Interviewer: The target is a DUF2147 domain-containing protein from Flavobacteriaceae, with this sequence: MKKIAVYLVLSAFVSVLFPQTKADKIIGEYWTETKEGKIEIFKKDNKYFGKIMWRKDARLDTENPDENLRDRSVIGVVFMKDFVFKKDKWVGGEVYSIENGGTYSGKMWLENNDDTLKMRGYLGLSLFGKTATFTRVE

The starting minibinder is: DEEEIEEEKEELKKNLERLKEIFAEAKKKGDKALFFEMLDESTRNFYRGLKMAFVVGHFDVPEEFKEPLRELAKEIREFLGVEEQ

Co-folded model of the target and the binder:
Amino acid sequence: MKKIAVYLVLSAFVSVLFPQTKADKIIGEYWTETKEGKIEIFKKDNKYFGKIMWRKDARLDTENPDENLRDRSVIGVVFMKDFVFKKDKWVGGEVYSIENGGTYSGKMWLENNDDTLKMRGYLGLSLFGKTATFTRVE
Amino acid sequence: DEEEIEEEKEELKKNLERLKEIFAEAKKKGDKALFFEMLDESTRNFYRGLKMAFVVGHFDVPEEFKEPLRELAKEIREFLGVEEQ
């Protein structure tokens, strides 16, 4: 009884001291749809970012419009920038594509009990774009 | 949600009609440079998205707008004399 009750109280107390915001649910690591890449979503200065953590095909950033960046590894590139949480979505950010060097407006949301991350890249209207799917790393 | 989707569909319709007007004016005058000069930020982004959907092939579009957007992309491409990329 006392041992079990102490653990429950400590667990609840820790949760109160470090509350998990709804916006912070996106933080973590995710597999790309093919599982040939892994990304990390992280928070900085009250905004959300995405970084390439691993790829099966570790290549250089050869399509980058900035010639000074073309020799860098794509591993570690922060390709999702400045997303803010609003109305259950992360919006207002930009997404860089290593495949074509393009930069797009982005919005993200969670599905499937927070285990699936959707990211839509678009130009102008979000209806006019493409959606990528990521799955949370267990 | 439905309200945000309908708002974006109305904005899509506005951009489509405005881009058609810009194209028609440039075509009437036979002036390719005028086409680009008449674009504002909204119509420029719309034209770029049109190319991403029907020239590059990476973007999706709502089904109800697919054929009018495809036809406009084809007509603009033929007027400007650019090959598909």

Designer: All structures and outcomes here are computed predictions, not measurements.

Interviewer: Does E8G+L69D disrupt the binder's association with the target?

Designer: Yes, association is predicted to suffer. In the starting binder, E8 on helix 1 hydrogen-bonds to the target's S126 side chain and the backbone of S126 and L127, while L69 on helix 4 rests against target F128. The variant has no reliable pose. Losing those bonds or placing a charge beside an aromatic ring could each be responsible. The starting design stays.

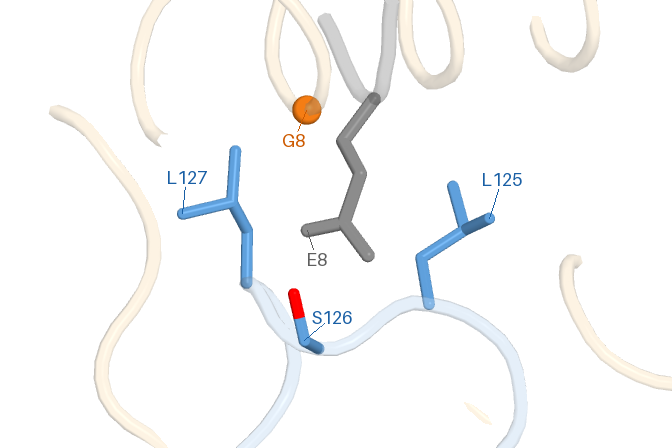
E8G is shown near target L125, S126 and L127, with the old side chain gray, the new residue orange and the target blue. Only one of the repeated predictions is pictured each time, with dashes for its possible hydrogen bonds; the text counts only contacts that most of the models share.

Interviewer: What does G49S do to binding?

Designer: It strengthens predicted binding. G49, on binder helix 3, only grazes target L123 and F128. Serine hydrogen-bonds to the L123 backbone and sits against F128, and binder L12 now reaches F128 too. A small polar side chain seems to fill a gap while satisfying a backbone group. This becomes the current lead.

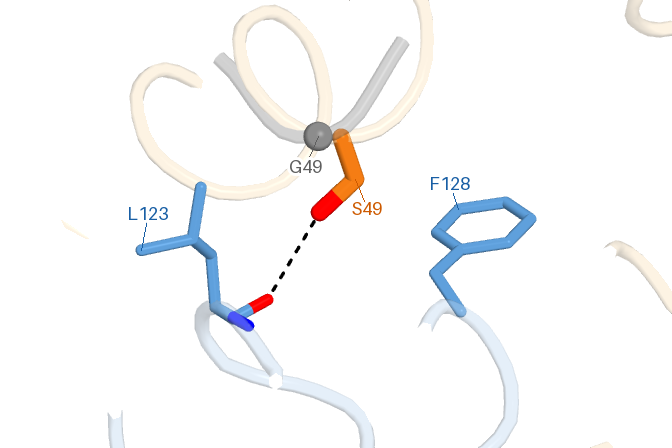
G49S is shown with target L123 and F128.

Interviewer: With E8V+L69M, would you call the result a stronger or weaker binder?

Designer: Much weaker, by prediction, with no dependable placement on the target. Valine cannot make E8's hydrogen bonds to target S126 and L127. Methionine keeps position 69 hydrophobic but may fit target F128 differently, so neither change can be blamed alone.

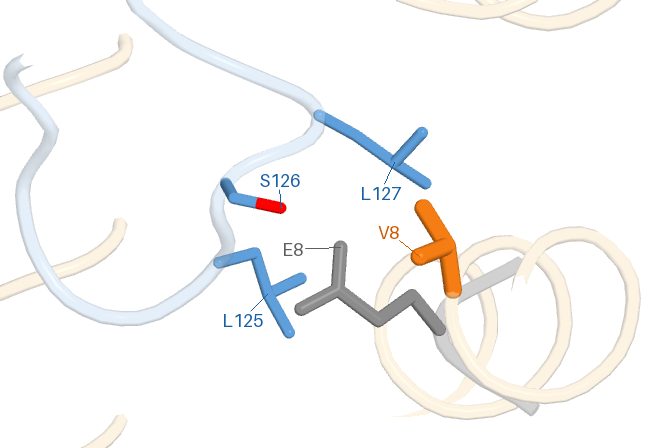
E8V is overlaid on the earlier design's pose beside target L125, S126 and L127.

Interviewer: Does S49W+L69Y disrupt association?

Designer: Yes, severely in the model, and the pose is uncertain. Both original residues touch target F128, and S49 also bonds to the backbone of target L123. Tryptophan removes the hydroxyl behind that bond, and two larger rings probably crowd the space around F128.

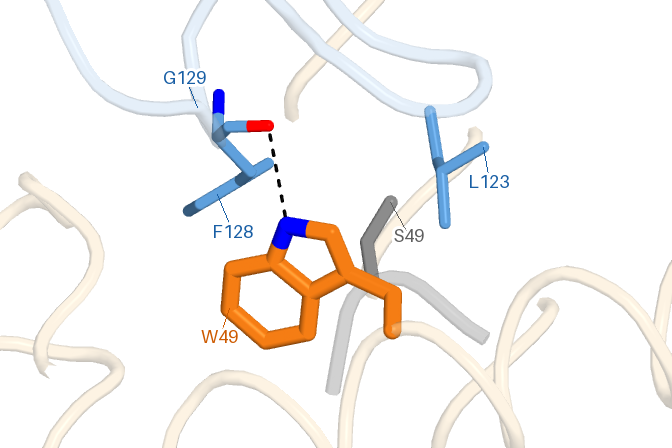
S49W is shown with target L123, F128 and G129.

Interviewer: What does E11F do to binding?

Designer: It greatly weakens predicted binding. E11, on binder helix 1, lies against target L125. Phenylalanine might seem a natural partner for leucine, yet no convincing complex emerges. The rigid ring may fit poorly where a flexible chain can adapt, though the contacts don't settle it.

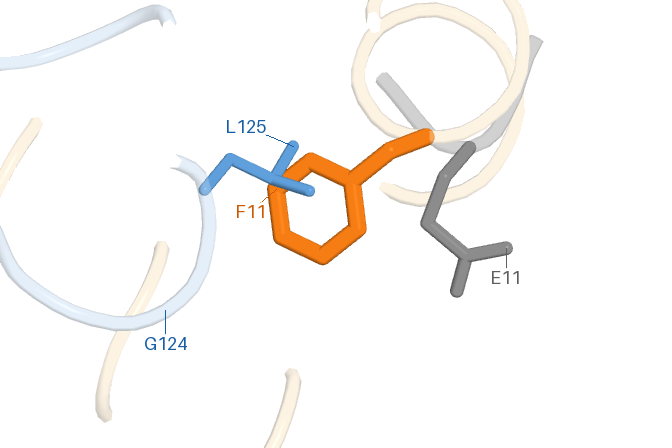
E11F is overlaid on the earlier design's pose beside target G124 and L125.

Interviewer: Would L12E+S49F make a stronger or weaker binder?

Designer: A far weaker one is predicted, without a settled pose. L12, on binder helix 1, touches target L125 and F128, hydrophobic surroundings that probably disfavor glutamate's charge. Phenylalanine at 49 also adds bulk and gives up the hydrogen bond to target L123. Either change could be enough.

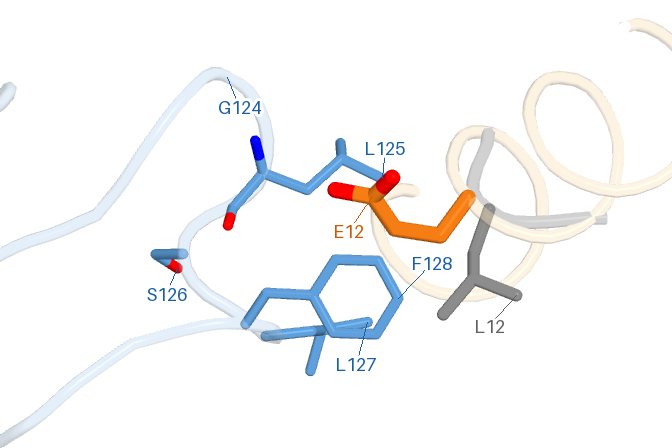
L12E is overlaid on the earlier design's pose beside target G124 through F128.

Interviewer: Does E8Q disrupt association?

Designer: Yes, predicted association falls sharply, and the binder cannot be placed reliably. Glutamine has nearly glutamate's shape, but it is neutral and swaps an accepting oxygen for a donating nitrogen. That suggests the target's S126 hydroxyl and the S126 and L127 backbone favor a carboxylate, which accepts hydrogen bonds through both oxygens.

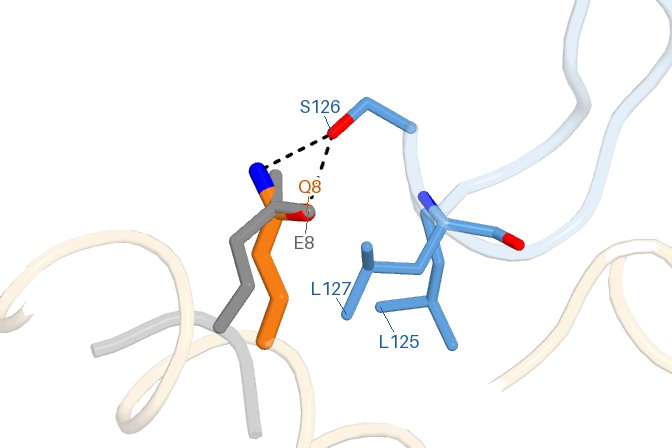
E8Q is shown with target L125, S126 and L127.

Interviewer: What does D60N do to binding?

Designer: It weakens modelled binding greatly, leaving the pose unresolved. In the current lead, binder loop residue D60 forms a salt bridge with target R120 and a backbone-to-backbone hydrogen bond with target G129. Asparagine could in principle keep the backbone bond, so the missing charge is the likelier cause.

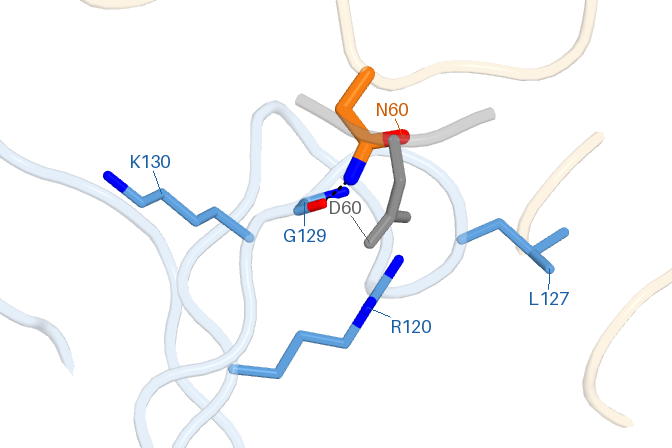
D60N is shown with target R120, L127, G129 and K130.

Interviewer: If L50N were made, would the binder be stronger or weaker?

Designer: Much weaker in the prediction, with no trustworthy pose. L50, on binder helix 3, only brushes target F128, so direct contact hardly explains this. The leucine may support the binder's own helical packing, which a polar asparagine would do poorly.

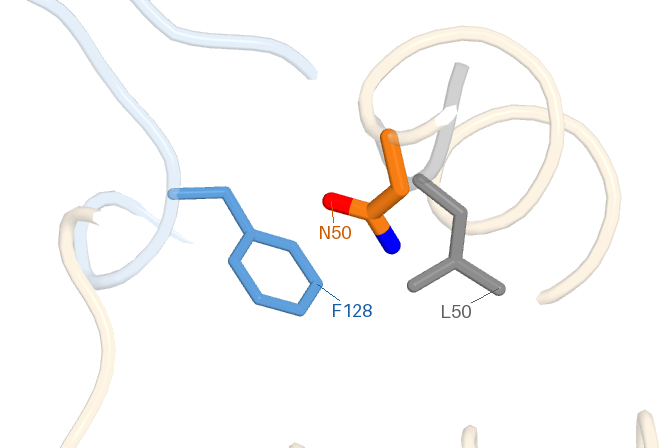
L50N is overlaid on the earlier design's pose beside target F128.

Interviewer: Does R48E+P62A disrupt association?

Designer: Yes, a large loss is predicted. Binder R48 on helix 3 leans on target L123, and binder loop residue P62 covers target L127 and F128. Their replacements merely skim L123 and L127, respectively, and binder L12 loses F128. Shorter side chains probably loosen the packing, though charge reversal or a more flexible loop could also contribute.

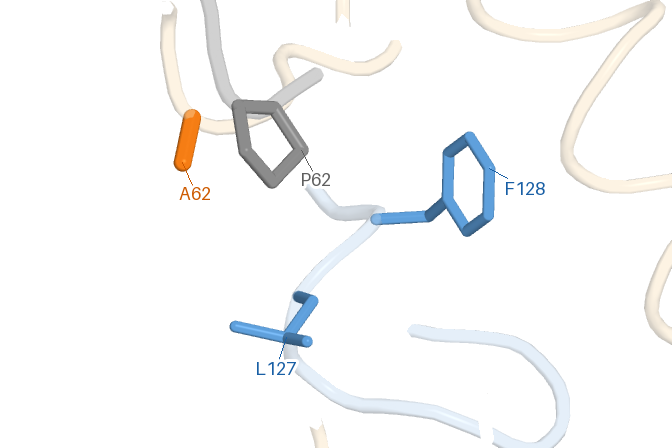
P62A is shown with target L127 and F128.

Interviewer: What does E8S do to binding?

Designer: It sharply weakens predicted binding, and no clear pose remains. Serine can form hydrogen bonds, but it is short and uncharged. It probably cannot span target S126 and L127 as E8 does, or match its contact with target L125.

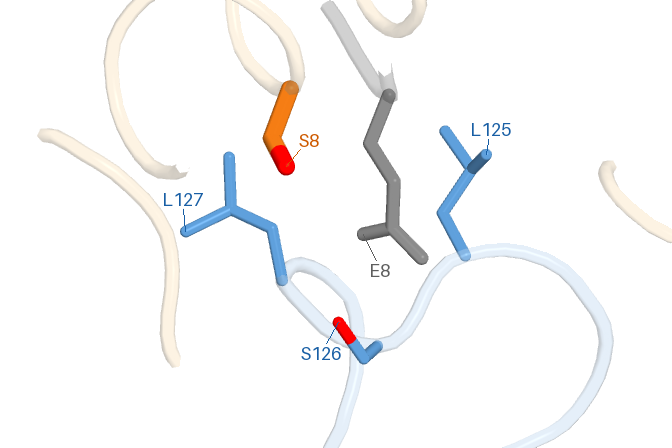
E8S is shown with target L125, S126 and L127.

Interviewer: Would you call L12A+N15Q stronger or weaker?

Designer: Stronger, as modelled. On binder helix 1, alanine at 12 gives up target L125 but keeps F128. N15 has only a glancing contact with target L125, and Q15 has no steady target contact. Elsewhere, binder F65 gains contact with F128, while E8 stops packing against target S126 but keeps its hydrogen bonds. The smaller residue may let the helices settle around F128, but neither change is tested alone. Both join G49S in the current lead.

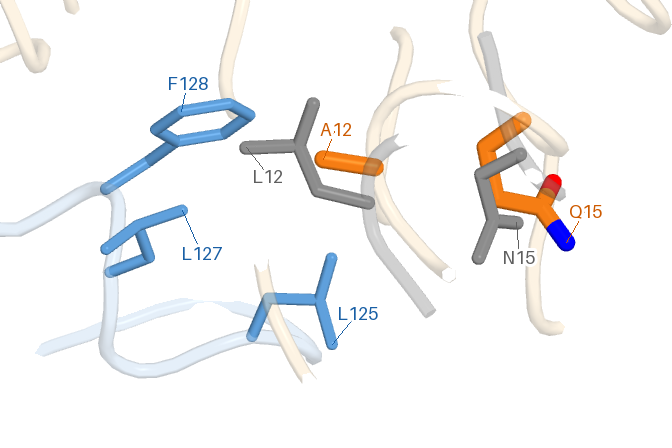
L12A+N15Q is shown with target L125, L127 and F128.

Interviewer: Does H58E disrupt association?

Designer: No, association is predicted to improve. This binder loop position makes only faint contact with target G129 and K130 before and after, so the contacts don't explain the gain. Longer-range attraction between glutamate and the positive K130 is plausible, although no salt bridge appears. H58E is carried forward.

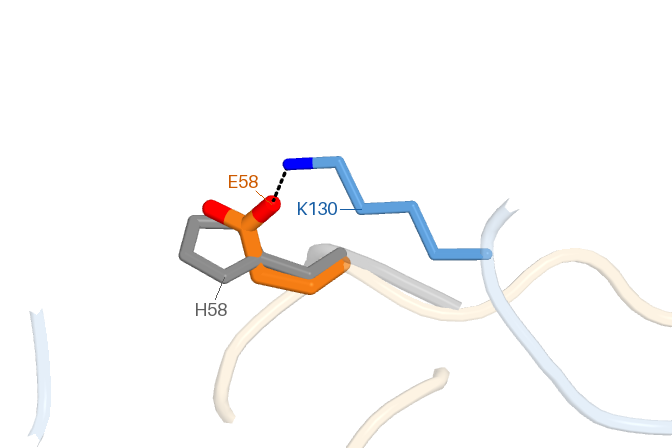
H58E is shown with target K130.

Interviewer: What does E8W do to binding?

Designer: It greatly weakens computed binding. Tryptophan still touches target L127, but loses target L125 and the hydrogen bonds to S126 and L127. Binder K9 also comes away from L127. A large hydrophobic surface apparently cannot replace the carboxylate's polar contacts.

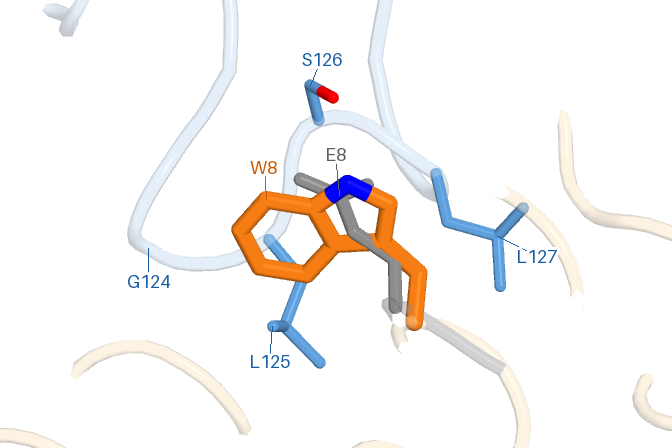
E8W is shown with target G124, L125, S126 and L127.

Interviewer: If F59I were made, would the result be stronger or weaker?

Designer: Far weaker, the prediction says. F59, in the binder's loop, spreads across target Y104, Y122, L123, F128 and G129. Isoleucine retains only F128 and G129, and binder M52 loses Y104 as well. Both side chains are hydrophobic, so the ring's reach and flat shape probably matter.

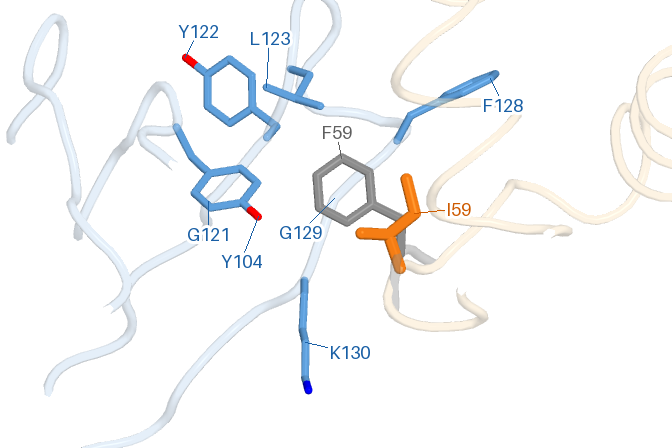
F59I is shown with target residues including Y104, Y122, L123, F128 and G129.

Interviewer: Does A12L+F46L disrupt association?

Designer: Yes, the predicted disruption is large. Leucine at 12 loses alanine's contact with target F128 and scarcely reaches target L125 and L127. Position 46, on helix 3, still meets F128, as binder L50 and A53 now do, and binder D60 gains a backbone hydrogen bond to target R120. However, binder E8 and S49 lose their bonds to the backbone of target S126 and L123, respectively, and binder F59 loses target Y104. The interface seems to shift, with the new contacts failing to make up for the lost ones.

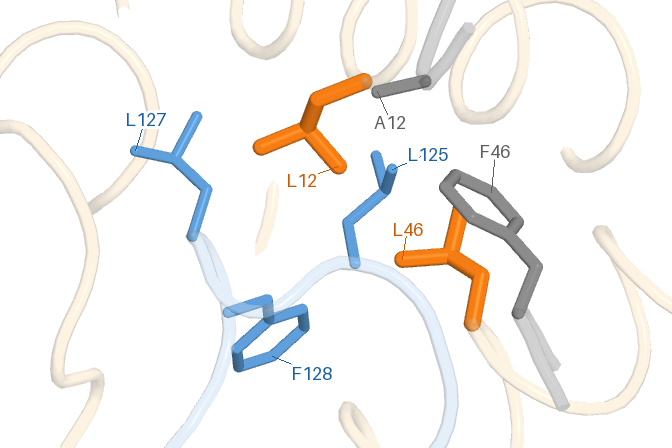
A12L+F46L is shown with target L125, L127 and F128.

Interviewer: What does E8I+E11M do to binding?

Designer: It weakens predicted binding. Methionine at 11 keeps the contact with target L125, and binder F65 gains target L127. Isoleucine at 8 touches L127 but loses L125 and all of glutamate's hydrogen bonds. That loss is the likely cause, given the other results at position 8, though E11M may contribute. Neither change is kept.

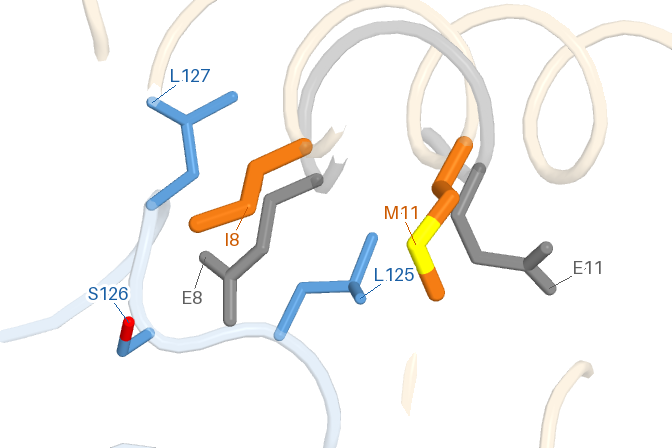
E8I+E11M is shown with target L125, S126 and L127.

Interviewer: Which design comes out best overall?

Designer: The one carrying L12A+N15Q+G49S+H58E, which has a confidently modelled interface and is predicted to bind far better than the start. Its sequence is: DEEEIEEEKEEAKKQLERLKEIFAEAKKKGDKALFFEMLDESTRNFYRSLKMAFVVGEFDVPEEFKEPLRELAKEIREFLGVEEQ

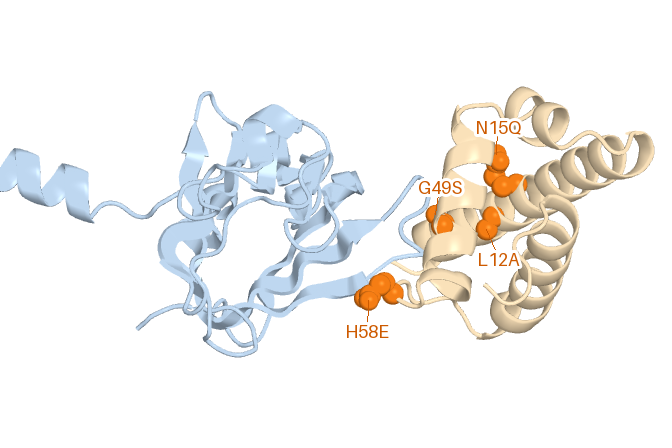
The whole final complex shows the target in pale blue and the binder in pale orange, with side chains that differ from the start as orange spheres.

Interviewer: What does this target want from a binder?

Designer: The predictions favor a binder that wraps the target loop from L123 to G129. Target F128 is central, surrounded by binder A12, F46, S49, F59, V61, P62, F65 and L69, a mostly hydrophobic lining. An aromatic ring at binder position 59 extends that packing to target Y104 and Y122, while binder R48 rests on target L123.

They also favor specific polar groups on the binder: glutamate at 8 for target S126 and L127, a small serine at 49 for the target's L123 backbone, and aspartate at 60 for target R120. Glutamate at 58, near target K130, helps too, as does alanine at 12 paired with glutamine at 15.

The predictions argue against removing the carboxylates at binder positions 8 and 60, even for their closest neutral relatives, and against phenylalanine at 11, asparagine at 50 or isoleucine at 59. Bulky rings or charges around target F128 also look unfavorable, as does R48E+P62A, though that evidence comes only from paired changes.